Reading an antibody interface on a multiubiquitin protein

The surface this antibody Fv covers on multiubiquitin from Nitrosopumilales is made of neighbouring beta strands, the loops around them and one side of a helix. Every structure and binding outcome described here is a computer prediction, and none has been measured in an experiment.

Target sequence: MPDQSIPINILVNNKPFKAPKNPMTGREIKELADAPLNYLLVFVVKDPDPVAGGDDKIINDNDSIELKSGMRFRVVNPATFGW

Starting Fv: VH: QVQLVQSGAEVKKPGASVKVSCKASGYDFTYFDQGWFRQAPGQGLEWIGDIYNKDRKTNYNEIFKGKATMTADTSTNTAYMELSSLRSEDTAVYYCSRDIGSGLYDYWGQGTLVTVSS VL: DIQMTQRPDSLSASVGDRVTMSCKSSQSLYDSDFDMNSVTWYQQKPGQPPKLLIYWATFRESGVPDRFSGSGSGTDFTFTISSLQPEDIATYYCQNTLLYPLTFGQGTKVEIK

Predicted structure:
């Protein structure tokens, strides 16, 4: 029987990437996107709740994240992050 | 450095088969789909299909079903496309390309000219 | 199948001119998962493979000069070269990337007068 898992596609710096596995670590997501490993990976909250707070989240290299289609990430130079 | 290197030009007689190779380097071959495309002389591009290199699951453009067969060898990081029962109208340049997701083809092989003539 | 129709088939312009071409799809290319339109633009110079220029209708690939841009939504898309350069002589293709089979427009050939 063929694999019946549904493909998961995410964005990294607005480029689409098919997730080869799930979950993935922050390092693995950067490697998937051919991003510099010394850059920060940021999970972008599409519609943050202003009352509950829901800010963008830094994903560390060893953090494991369960992926869903439509998730958006940015890879940013740590020297310019937060400024 | 992402690189896709295709096998050399082929000259075939009608009724023969040809197998075009596409060797990938500079990335994890199993992370991505491989797409195949045809461009007849002076014509536009046609999508033949794609294969997910990890599990070899394929999607074919209906017009190429029975004509093209795509395979992948993860031990050599090489994708293949075989064309069967060649006819003169199969004369074209054939391209492989890496699909990073959602049908986005970011790196392309140099192309393989297949000429079918009596 | 989604048909992609490009206009014009060819055009000729001078260096420095603004060049515009259209791509129309037979159905909407809006992808609700990403809130984007799934249209890709390629440049193909003679004797070369296609080169990715624009994805999601409007985003420039890395290393692509900013004189190249894309716009549009739904079924109507536009590709623009803001100031045509001699090295831009090529055929430009739009591609449906929403639904299989992935289909291309017939191309717009750009030449310099």
């Amino acid at each position: 029987m063929p694999d019946q898992s549904i493909p998961i596609n995410i964005l990294v710096n607005n480029k689409p990437f098919k997730a080869p596995k799930n979950p993935m670590t922050g390092r693995e997501i950067k490697e998937l996107a051919d991003a510099p490993l010394n850059y920060l990976l940021v999970f972008v909250v599409k519609d943050p709740d202003p009352v509950a707070g829901g800010d963008d989240k830094i994903i560390n290299d060893n953090d494991s994240i369960e992926l869903k289609s439509g998730m958006r990430f940015r890879v940013v130079n740590p020297a310019t992050f937060g400024w | 450095q992402v690189q896709l290197v295709q096998s050399g030009a082929e000259v075939k007689k009608p009724g023969a088969s040809v197998k075009v190779s596409c060797k990938a380097s500079g990335y994890d071959f199993t992370y991505f789909d491989q797409g195949w495309f045809r461009q007849a002389p002076g014509q536009g591009l046609e999508w033949i299909g794609d294969i997910y290199n990890k599990d070899r699951k394929t999607n074919y453009n209906e017009i190429f079903k029975g004509k093209a067969t795509m395979t992948a060898d993860t031990s050599t990081n090489t994708a293949y496309m075989e064309l069967s029962s060649l006819r003169s109208e199969d004369t074209a340049v054939y391209y492989c390309s890496r699909d990073i997701g959602s049908g986005l083809y970011d790196y392309w092989g140099q192309g393989t000219l297949v000429t079918v003539s009596s | 199948d989604i048909q992609m129709t490009q206009r014009p088939d060819s055009l000729s312009a001078s260096v420095g001119d603004r060049v515009t071409m259209s791509c129309k799809s037979s159905q909407s290319l809006y992808d609700s998962d990403f809130d984007m339109n799934s249209v890709t633009w390629y440049q193909q110079k003679p004797g070369q493979p296609p080169k990715l220029l624009i994805y999601w209708a409007t985003f420039r690939e890395s290393g692509v000069p900013d004189r190249f841009s894309g716009s549009g939504s739904g079924t109507d898309f536009t590709f623009t070269i803001s100031s045509l350069q001699p090295e831009d002589i090529a055929t430009y293709y739009c591609q449906n990337t929403l639904l299989y089979p992935l289909t291309f427009g017939q191309g717009t050939k750009v030449e310099i007068k």

Residues are numbered sequentially along each chain, not by an antibody convention. On the target, one strand carries Asn9, Ile10 and Leu11, and a turn through Asn14 leads into another carrying Lys15, Pro16, Phe17 and Lys18. The heavy chain also reaches target Pro20 and the helix at Leu32, while the light chain reaches the target loop from Ser69 to Arg72. Each trial is made on the best design so far, called the parent, and is compared with it.

Trial 1, heavy-chain D33G, is expected to hurt binding. In the parent, this CDR-H1 aspartate forms a salt bridge with target Lys18, whereas glycine has no side chain and keeps no lasting contact. Heavy-chain Ser102 gains a hydrogen bond to target Asn9 and heavy-chain Leu104 meets target Lys15, but these apparently do not repay the lost charge pair. The starting design remains the parent.

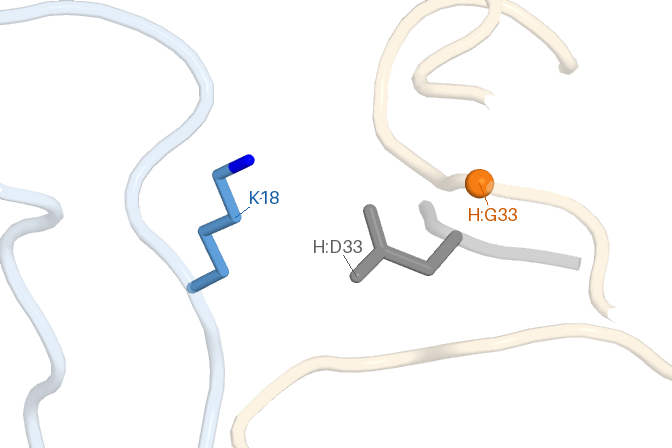
Heavy-chain D33G beside target Lys18, with the old side chain in gray, the new residue in orange and the target's residues in blue. Each close-up shows one of several predicted models, with close polar atoms joined by dashes; some don't hold up in repeat predictions, and the text doesn't count them.

Trial 2 makes light-chain W56P, which is expected to hurt badly. The CDR-L2 tryptophan lies against target Leu11 and Pro16 and hydrogen-bonds to the backbone of target Asn14. Proline has neither the broad ring nor a hydrogen-bond donor, and it restricts the loop's shape. Any of these could matter, but the variant cannot be placed reliably on the target, so its contacts are unknown.

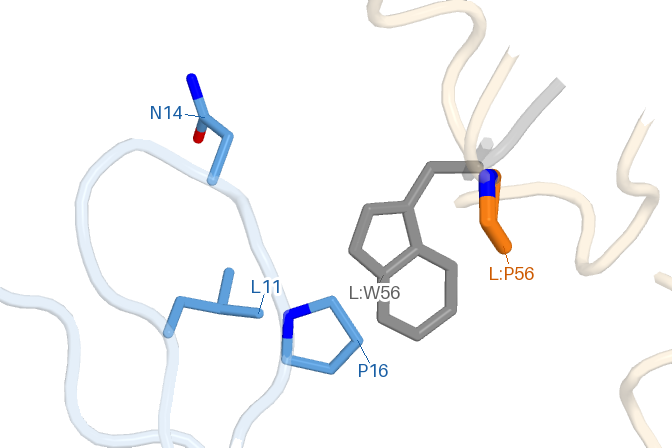
Light-chain W56P overlaid on the parent's pose, near target Leu11, Asn14 and Pro16.

Trial 3 combines heavy-chain I100F with light-chain F34L, and the pair is expected to hurt a great deal. Heavy-chain Ile100, in CDR-H3, touches target Lys15 and Phe17 and pairs its backbone with that of target Lys18. Light-chain Phe34, in CDR-L1, covers target Asn9, Leu11 and Gly70, while its backbone hydrogen-bonds to target Arg72. The variant has no dependable binding mode. One site may be overfilled and the other underfilled, but the effects cannot be separated.

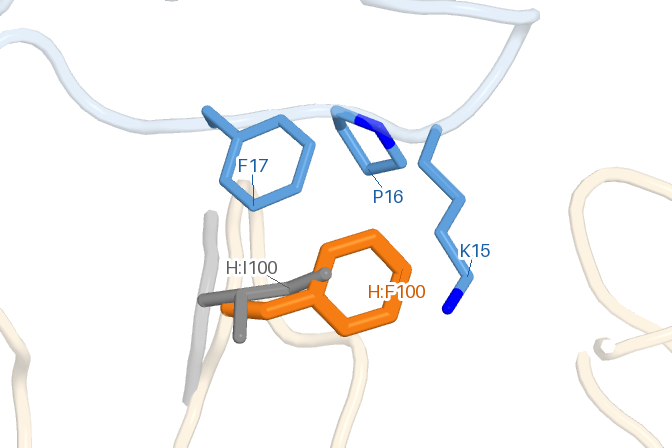
Heavy-chain I100F overlaid on the parent's pose, near target Lys15, Pro16 and Phe17.

In trial 4, heavy-chain L104Y and light-chain E61W together are expected to hurt severely. The CDR-H3 leucine rests on target Pro16, and the CDR-L2 glutamate forms a salt bridge with target Lys15. The mutations bring large rings to adjacent target residues and remove a complementary charge. With no trustworthy model of the new complex, neither can be singled out.

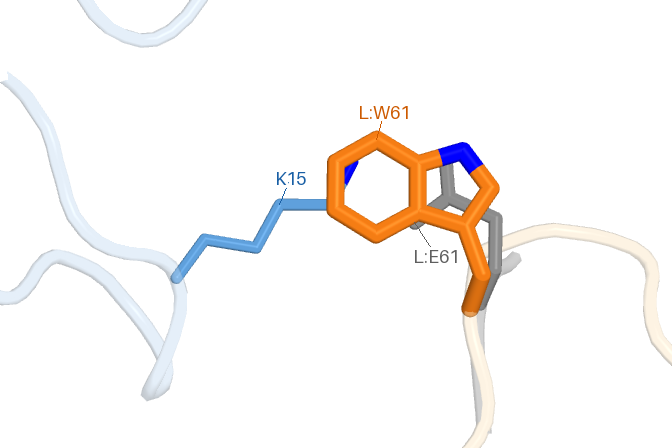
Light-chain E61W overlaid on the parent's pose, beside target Lys15.

Heavy-chain L104K, alone in trial 5, is expected to hurt greatly. Leucine offers a nonpolar surface to the ring of target Pro16. Lysine would bring a positive charge to that spot, close to target Lys15, which is a plausible cost, although the variant's position is too uncertain to show it.

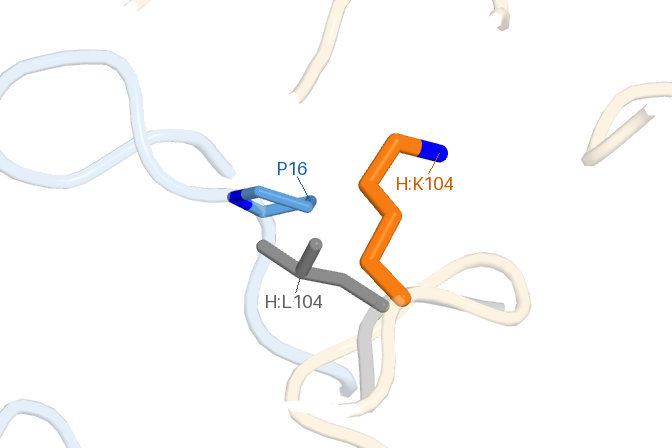
Heavy-chain L104K overlaid on the parent's pose, beside target Pro16.

Trial 6 makes light-chain D33E, which is expected to help. The CDR-L1 aspartate only grazes target Gly70, while the glutamate settles against target Ser69. The charge is unchanged, so the likely benefit is reach: an extra methylene lets the side chain meet this target loop. The mutation is kept, and this design becomes the parent.

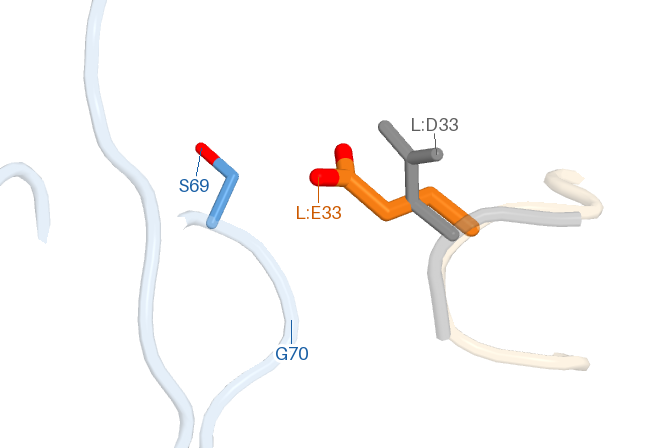
Light-chain D33E beside target Ser69 and Gly70.

Trial 7 pairs heavy-chain Y31F with heavy-chain G101R, a combination expected to hurt substantially. In CDR-H1, phenylalanine keeps the tyrosine's contacts with target Pro20 and Leu32 and adds Met24. In CDR-H3, the glycine only brushes target Asn9 and Pro16 through Lys18, whereas arginine presses against Asn9, Pro16 and Phe17 and hydrogen-bonds to Asn9. Among other shifts, heavy-chain Asp106 gains a salt bridge with target Lys15, and heavy-chain Ser102 leaves target Pro16. The contacts are mostly gains and do not explain the outcome.

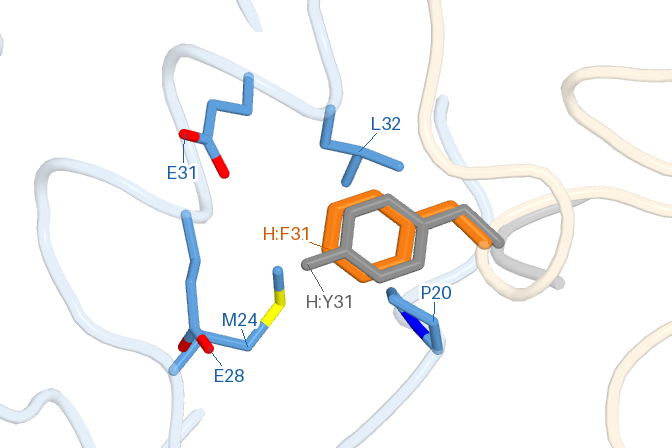
Heavy-chain Y31F among target Pro20, Met24, Glu28, Glu31 and Leu32.

Trial 8 joins heavy-chain Y31F to light-chain F34Y, and this too is expected to hurt badly. A hydroxyl leaves the ring that touches target Pro20 and Leu32, and one is added to the ring that, in this parent, covers target Asn9, Ile10, Leu11 and Gly70. No reliable complex emerges, and this trial alone cannot divide the blame.

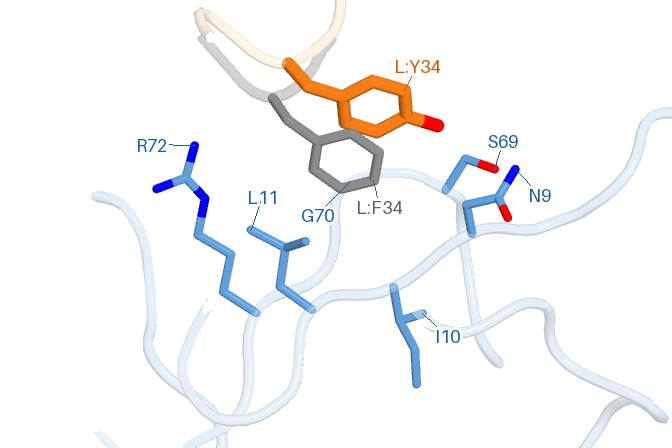
Light-chain F34Y from the double mutant, overlaid on the parent's pose near target Asn9, Ile10, Leu11, Gly70 and Arg72.

Trial 9 takes light-chain F34Y by itself, and it is expected to hurt severely. The added hydroxyl is therefore enough for a large predicted loss, while the effect of heavy-chain Y31F stays unknown. Phenylalanine fits between the target's Leu11 strand and Gly70 loop, where a hydroxyl may lack room or a hydrogen-bond partner. That is an inference, since the variant's placement is unresolved.

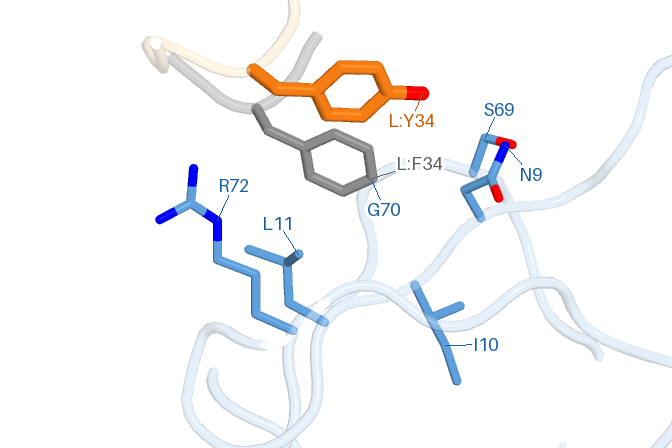
Light-chain F34Y alone, overlaid on the parent's pose near target Asn9, Ile10, Leu11, Gly70 and Arg72.

Light-chain W56A and light-chain E61W, made together in trial 10, are expected to hurt greatly. Alanine loses the tryptophan's hold on target Leu11, Pro16 and the Asn14 backbone. The new light-chain Trp61 lies against target Lys15 but cannot form the salt bridge, and heavy-chain Ile100 loses touch with that lysine. Light-chain Met36 picks up target Leu11 and Asn14, and light-chain Tyr55 also meets Asn14, apparently without compensating. Either mutation, or both, could be responsible.

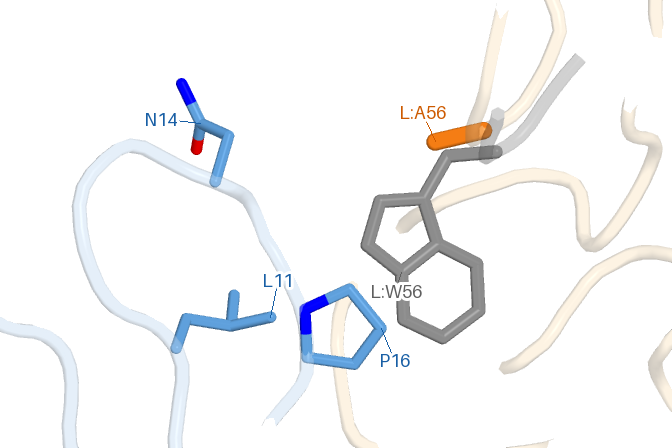
Light-chain W56A near target Leu11, Asn14 and Pro16.

Trial 11, heavy-chain D33F, is expected to hurt a great deal. Phenylalanine cannot replace the salt bridge to target Lys18, and the variant finds no convincing orientation. Glycine and phenylalanine both fall short here, which points to the charge as the useful feature. The ring's bulk may add a further cost.

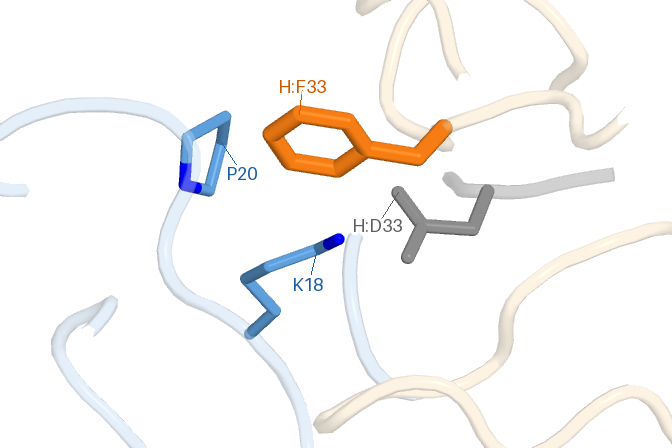
Heavy-chain D33F near target Lys18 and Pro20.

In trial 12, heavy-chain L104I is expected to hurt badly. The parent's leucine rests on target Lys15 and Pro16, while the isoleucine's contacts cannot be assigned with confidence. The two are alike in size and both nonpolar, but isoleucine branches nearer the backbone. Taken with the lysine result, this suggests that the site depends on leucine's particular shape.

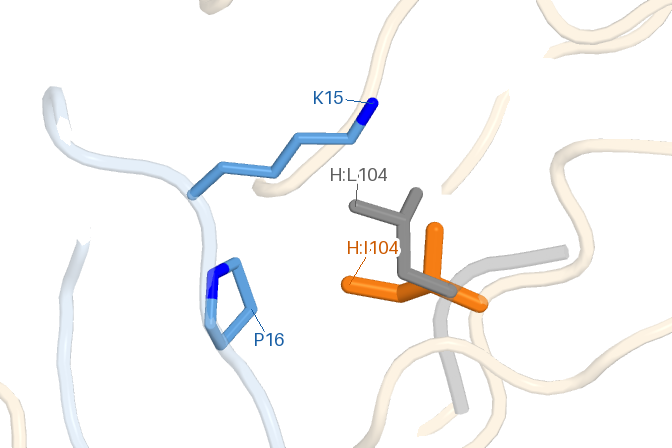
Heavy-chain L104I beside target Lys15 and Pro16.

Trial 13 makes heavy-chain G101I, which is expected to hurt severely. Glycine sits just over target Asn9 and Pro16 through Lys18, and the isoleucine variant has no well-defined place on the target. The loop may need glycine's small size or its backbone freedom. Either would also fit the arginine variant, although that carries a second mutation.

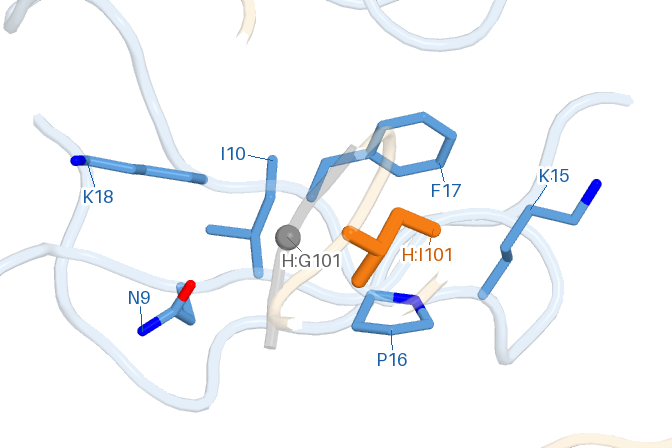
Heavy-chain G101I overlaid on the parent's pose, near target Asn9, Ile10 and Lys15 through Lys18.

Trial 14 combines heavy-chain D28N with heavy-chain I100T, and the pair is expected to help. Heavy-chain position 28, in CDR-H1, has no persistent target contact before or after. Threonine gives up the isoleucine's contact with target Lys15, keeps the contact with Phe17 and the backbone pairing with Lys18, and adds a hydrogen bond to the backbone of target Pro16. Heavy-chain Asp106 now lies against target Lys15 and forms a salt bridge with it, and light-chain Tyr55 meets target Asn14.

Threonine is branched like isoleucine but carries a hydroxyl, which suits the exposed backbone of a strand edge. That is an attractive explanation, but neither mutation is tried alone, so the credit belongs to the pair. Both pass into the new parent.

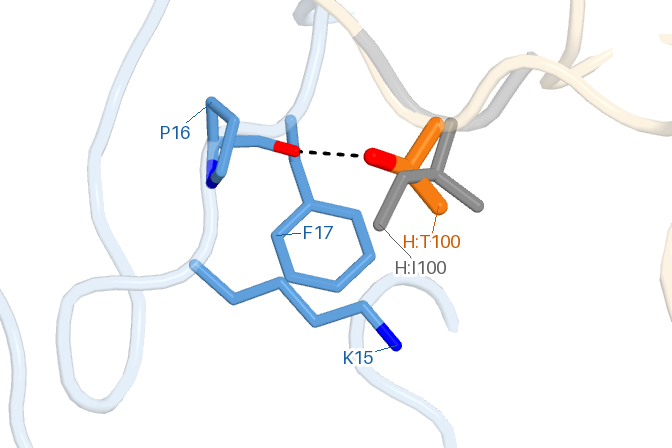
Heavy-chain I100T beside target Lys15, Pro16 and Phe17.

Heavy-chain Y52G, in trial 15, is expected to hurt. The CDR-H2 tyrosine lies against target Lys18, a contact glycine cannot maintain. Across the interface, light-chain Glu33 loses target Ser69, and light-chain Phe34 loses target Gly70 and Arg72. Some new contacts appear, including heavy-chain Tyr31 with target Met24, but the pattern suggests that the ring at position 52 helps set how the whole Fv sits. The parent is retained.

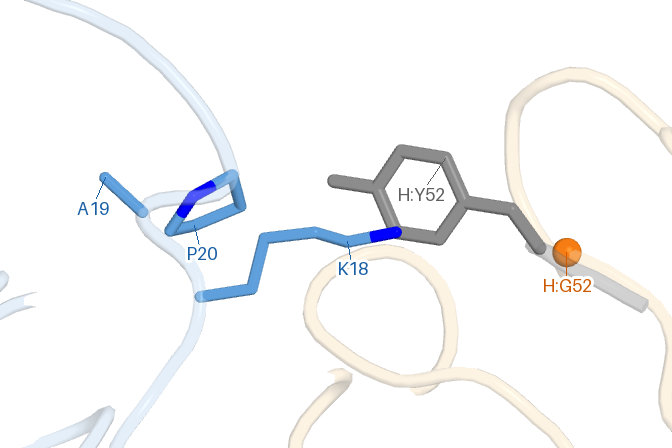
Heavy-chain Y52G near target Lys18, Ala19 and Pro20.

Trial 16 makes heavy-chain Y31E, which is expected to hurt. Tyrosine spans target Pro20 and Leu32, whereas glutamate keeps only Pro20. The lost nonpolar contact is a likely cause, and a negative charge may also be unwelcome near the target helix bearing Glu28 and Glu31. The tyrosine stays.

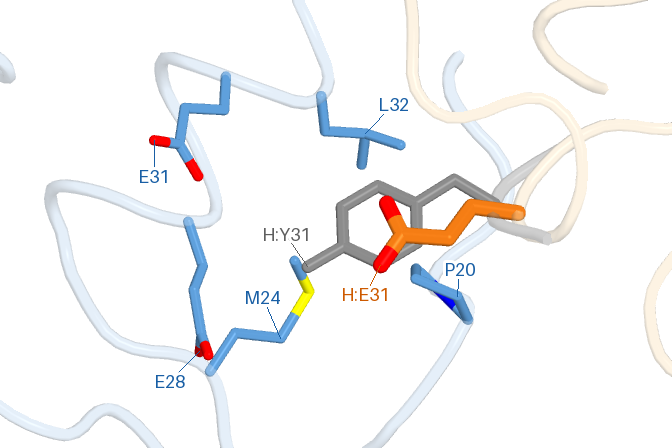
Heavy-chain Y31E among target Pro20, Met24, Glu28, Glu31 and Leu32.

The best design overall comes from trial 14 and carries light-chain D33E with heavy-chain D28N and I100T. It is predicted to bind far better than the starting Fv, and its interface is modelled with moderate confidence.

Final Fv: VH: QVQLVQSGAEVKKPGASVKVSCKASGYNFTYFDQGWFRQAPGQGLEWIGDIYNKDRKTNYNEIFKGKATMTADTSTNTAYMELSSLRSEDTAVYYCSRDTGSGLYDYWGQGTLVTVSS VL: DIQMTQRPDSLSASVGDRVTMSCKSSQSLYDSEFDMNSVTWYQQKPGQPPKLLIYWATFRESGVPDRFSGSGSGTDFTFTISSLQPEDIATYYCQNTLLYPLTFGQGTKVEIK

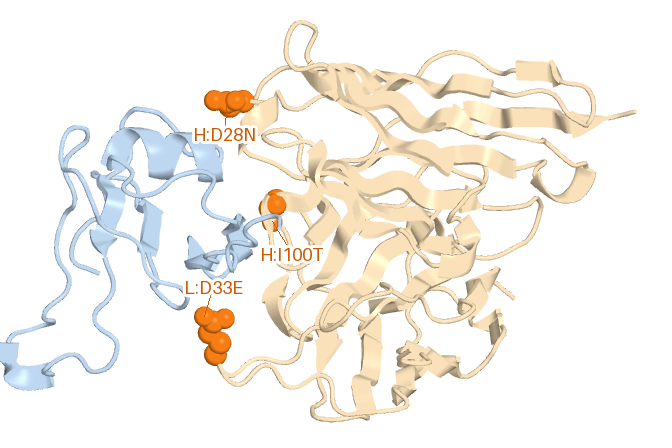
The whole final complex, with the target in pale blue, the binder in pale orange and the side chains that differ from the start as orange spheres.

Against this target, the predictions favor a binder that closely follows the strand from Lys15 to Lys18. They favor acidic partners for its lysines: heavy-chain Asp33 for target Lys18, supported by the ring of heavy-chain Tyr52, and probably light-chain Glu61 and heavy-chain Asp106 for target Lys15, though neither is tested alone. In heavy-chain CDR-H3, they favor glycine at 101, leucine at 104 and, in company with Asn28, a small hydrogen-bonding threonine at 100.

Around that strand, they favor aromatic rings on the nonpolar patches: light-chain Trp56 over target Leu11 and Pro16, light-chain Phe34 between target Leu11 and Gly70, and heavy-chain Tyr31 across target Pro20 and Leu32. At light-chain 33, they prefer glutamate, which reaches target Ser69 and hydrogen-bonds to it in the final model. They argue against removing these rings or charge pairs, adding bulk at heavy-chain 101, and assuming that a similar side chain will serve at heavy-chain 104 or light-chain 34.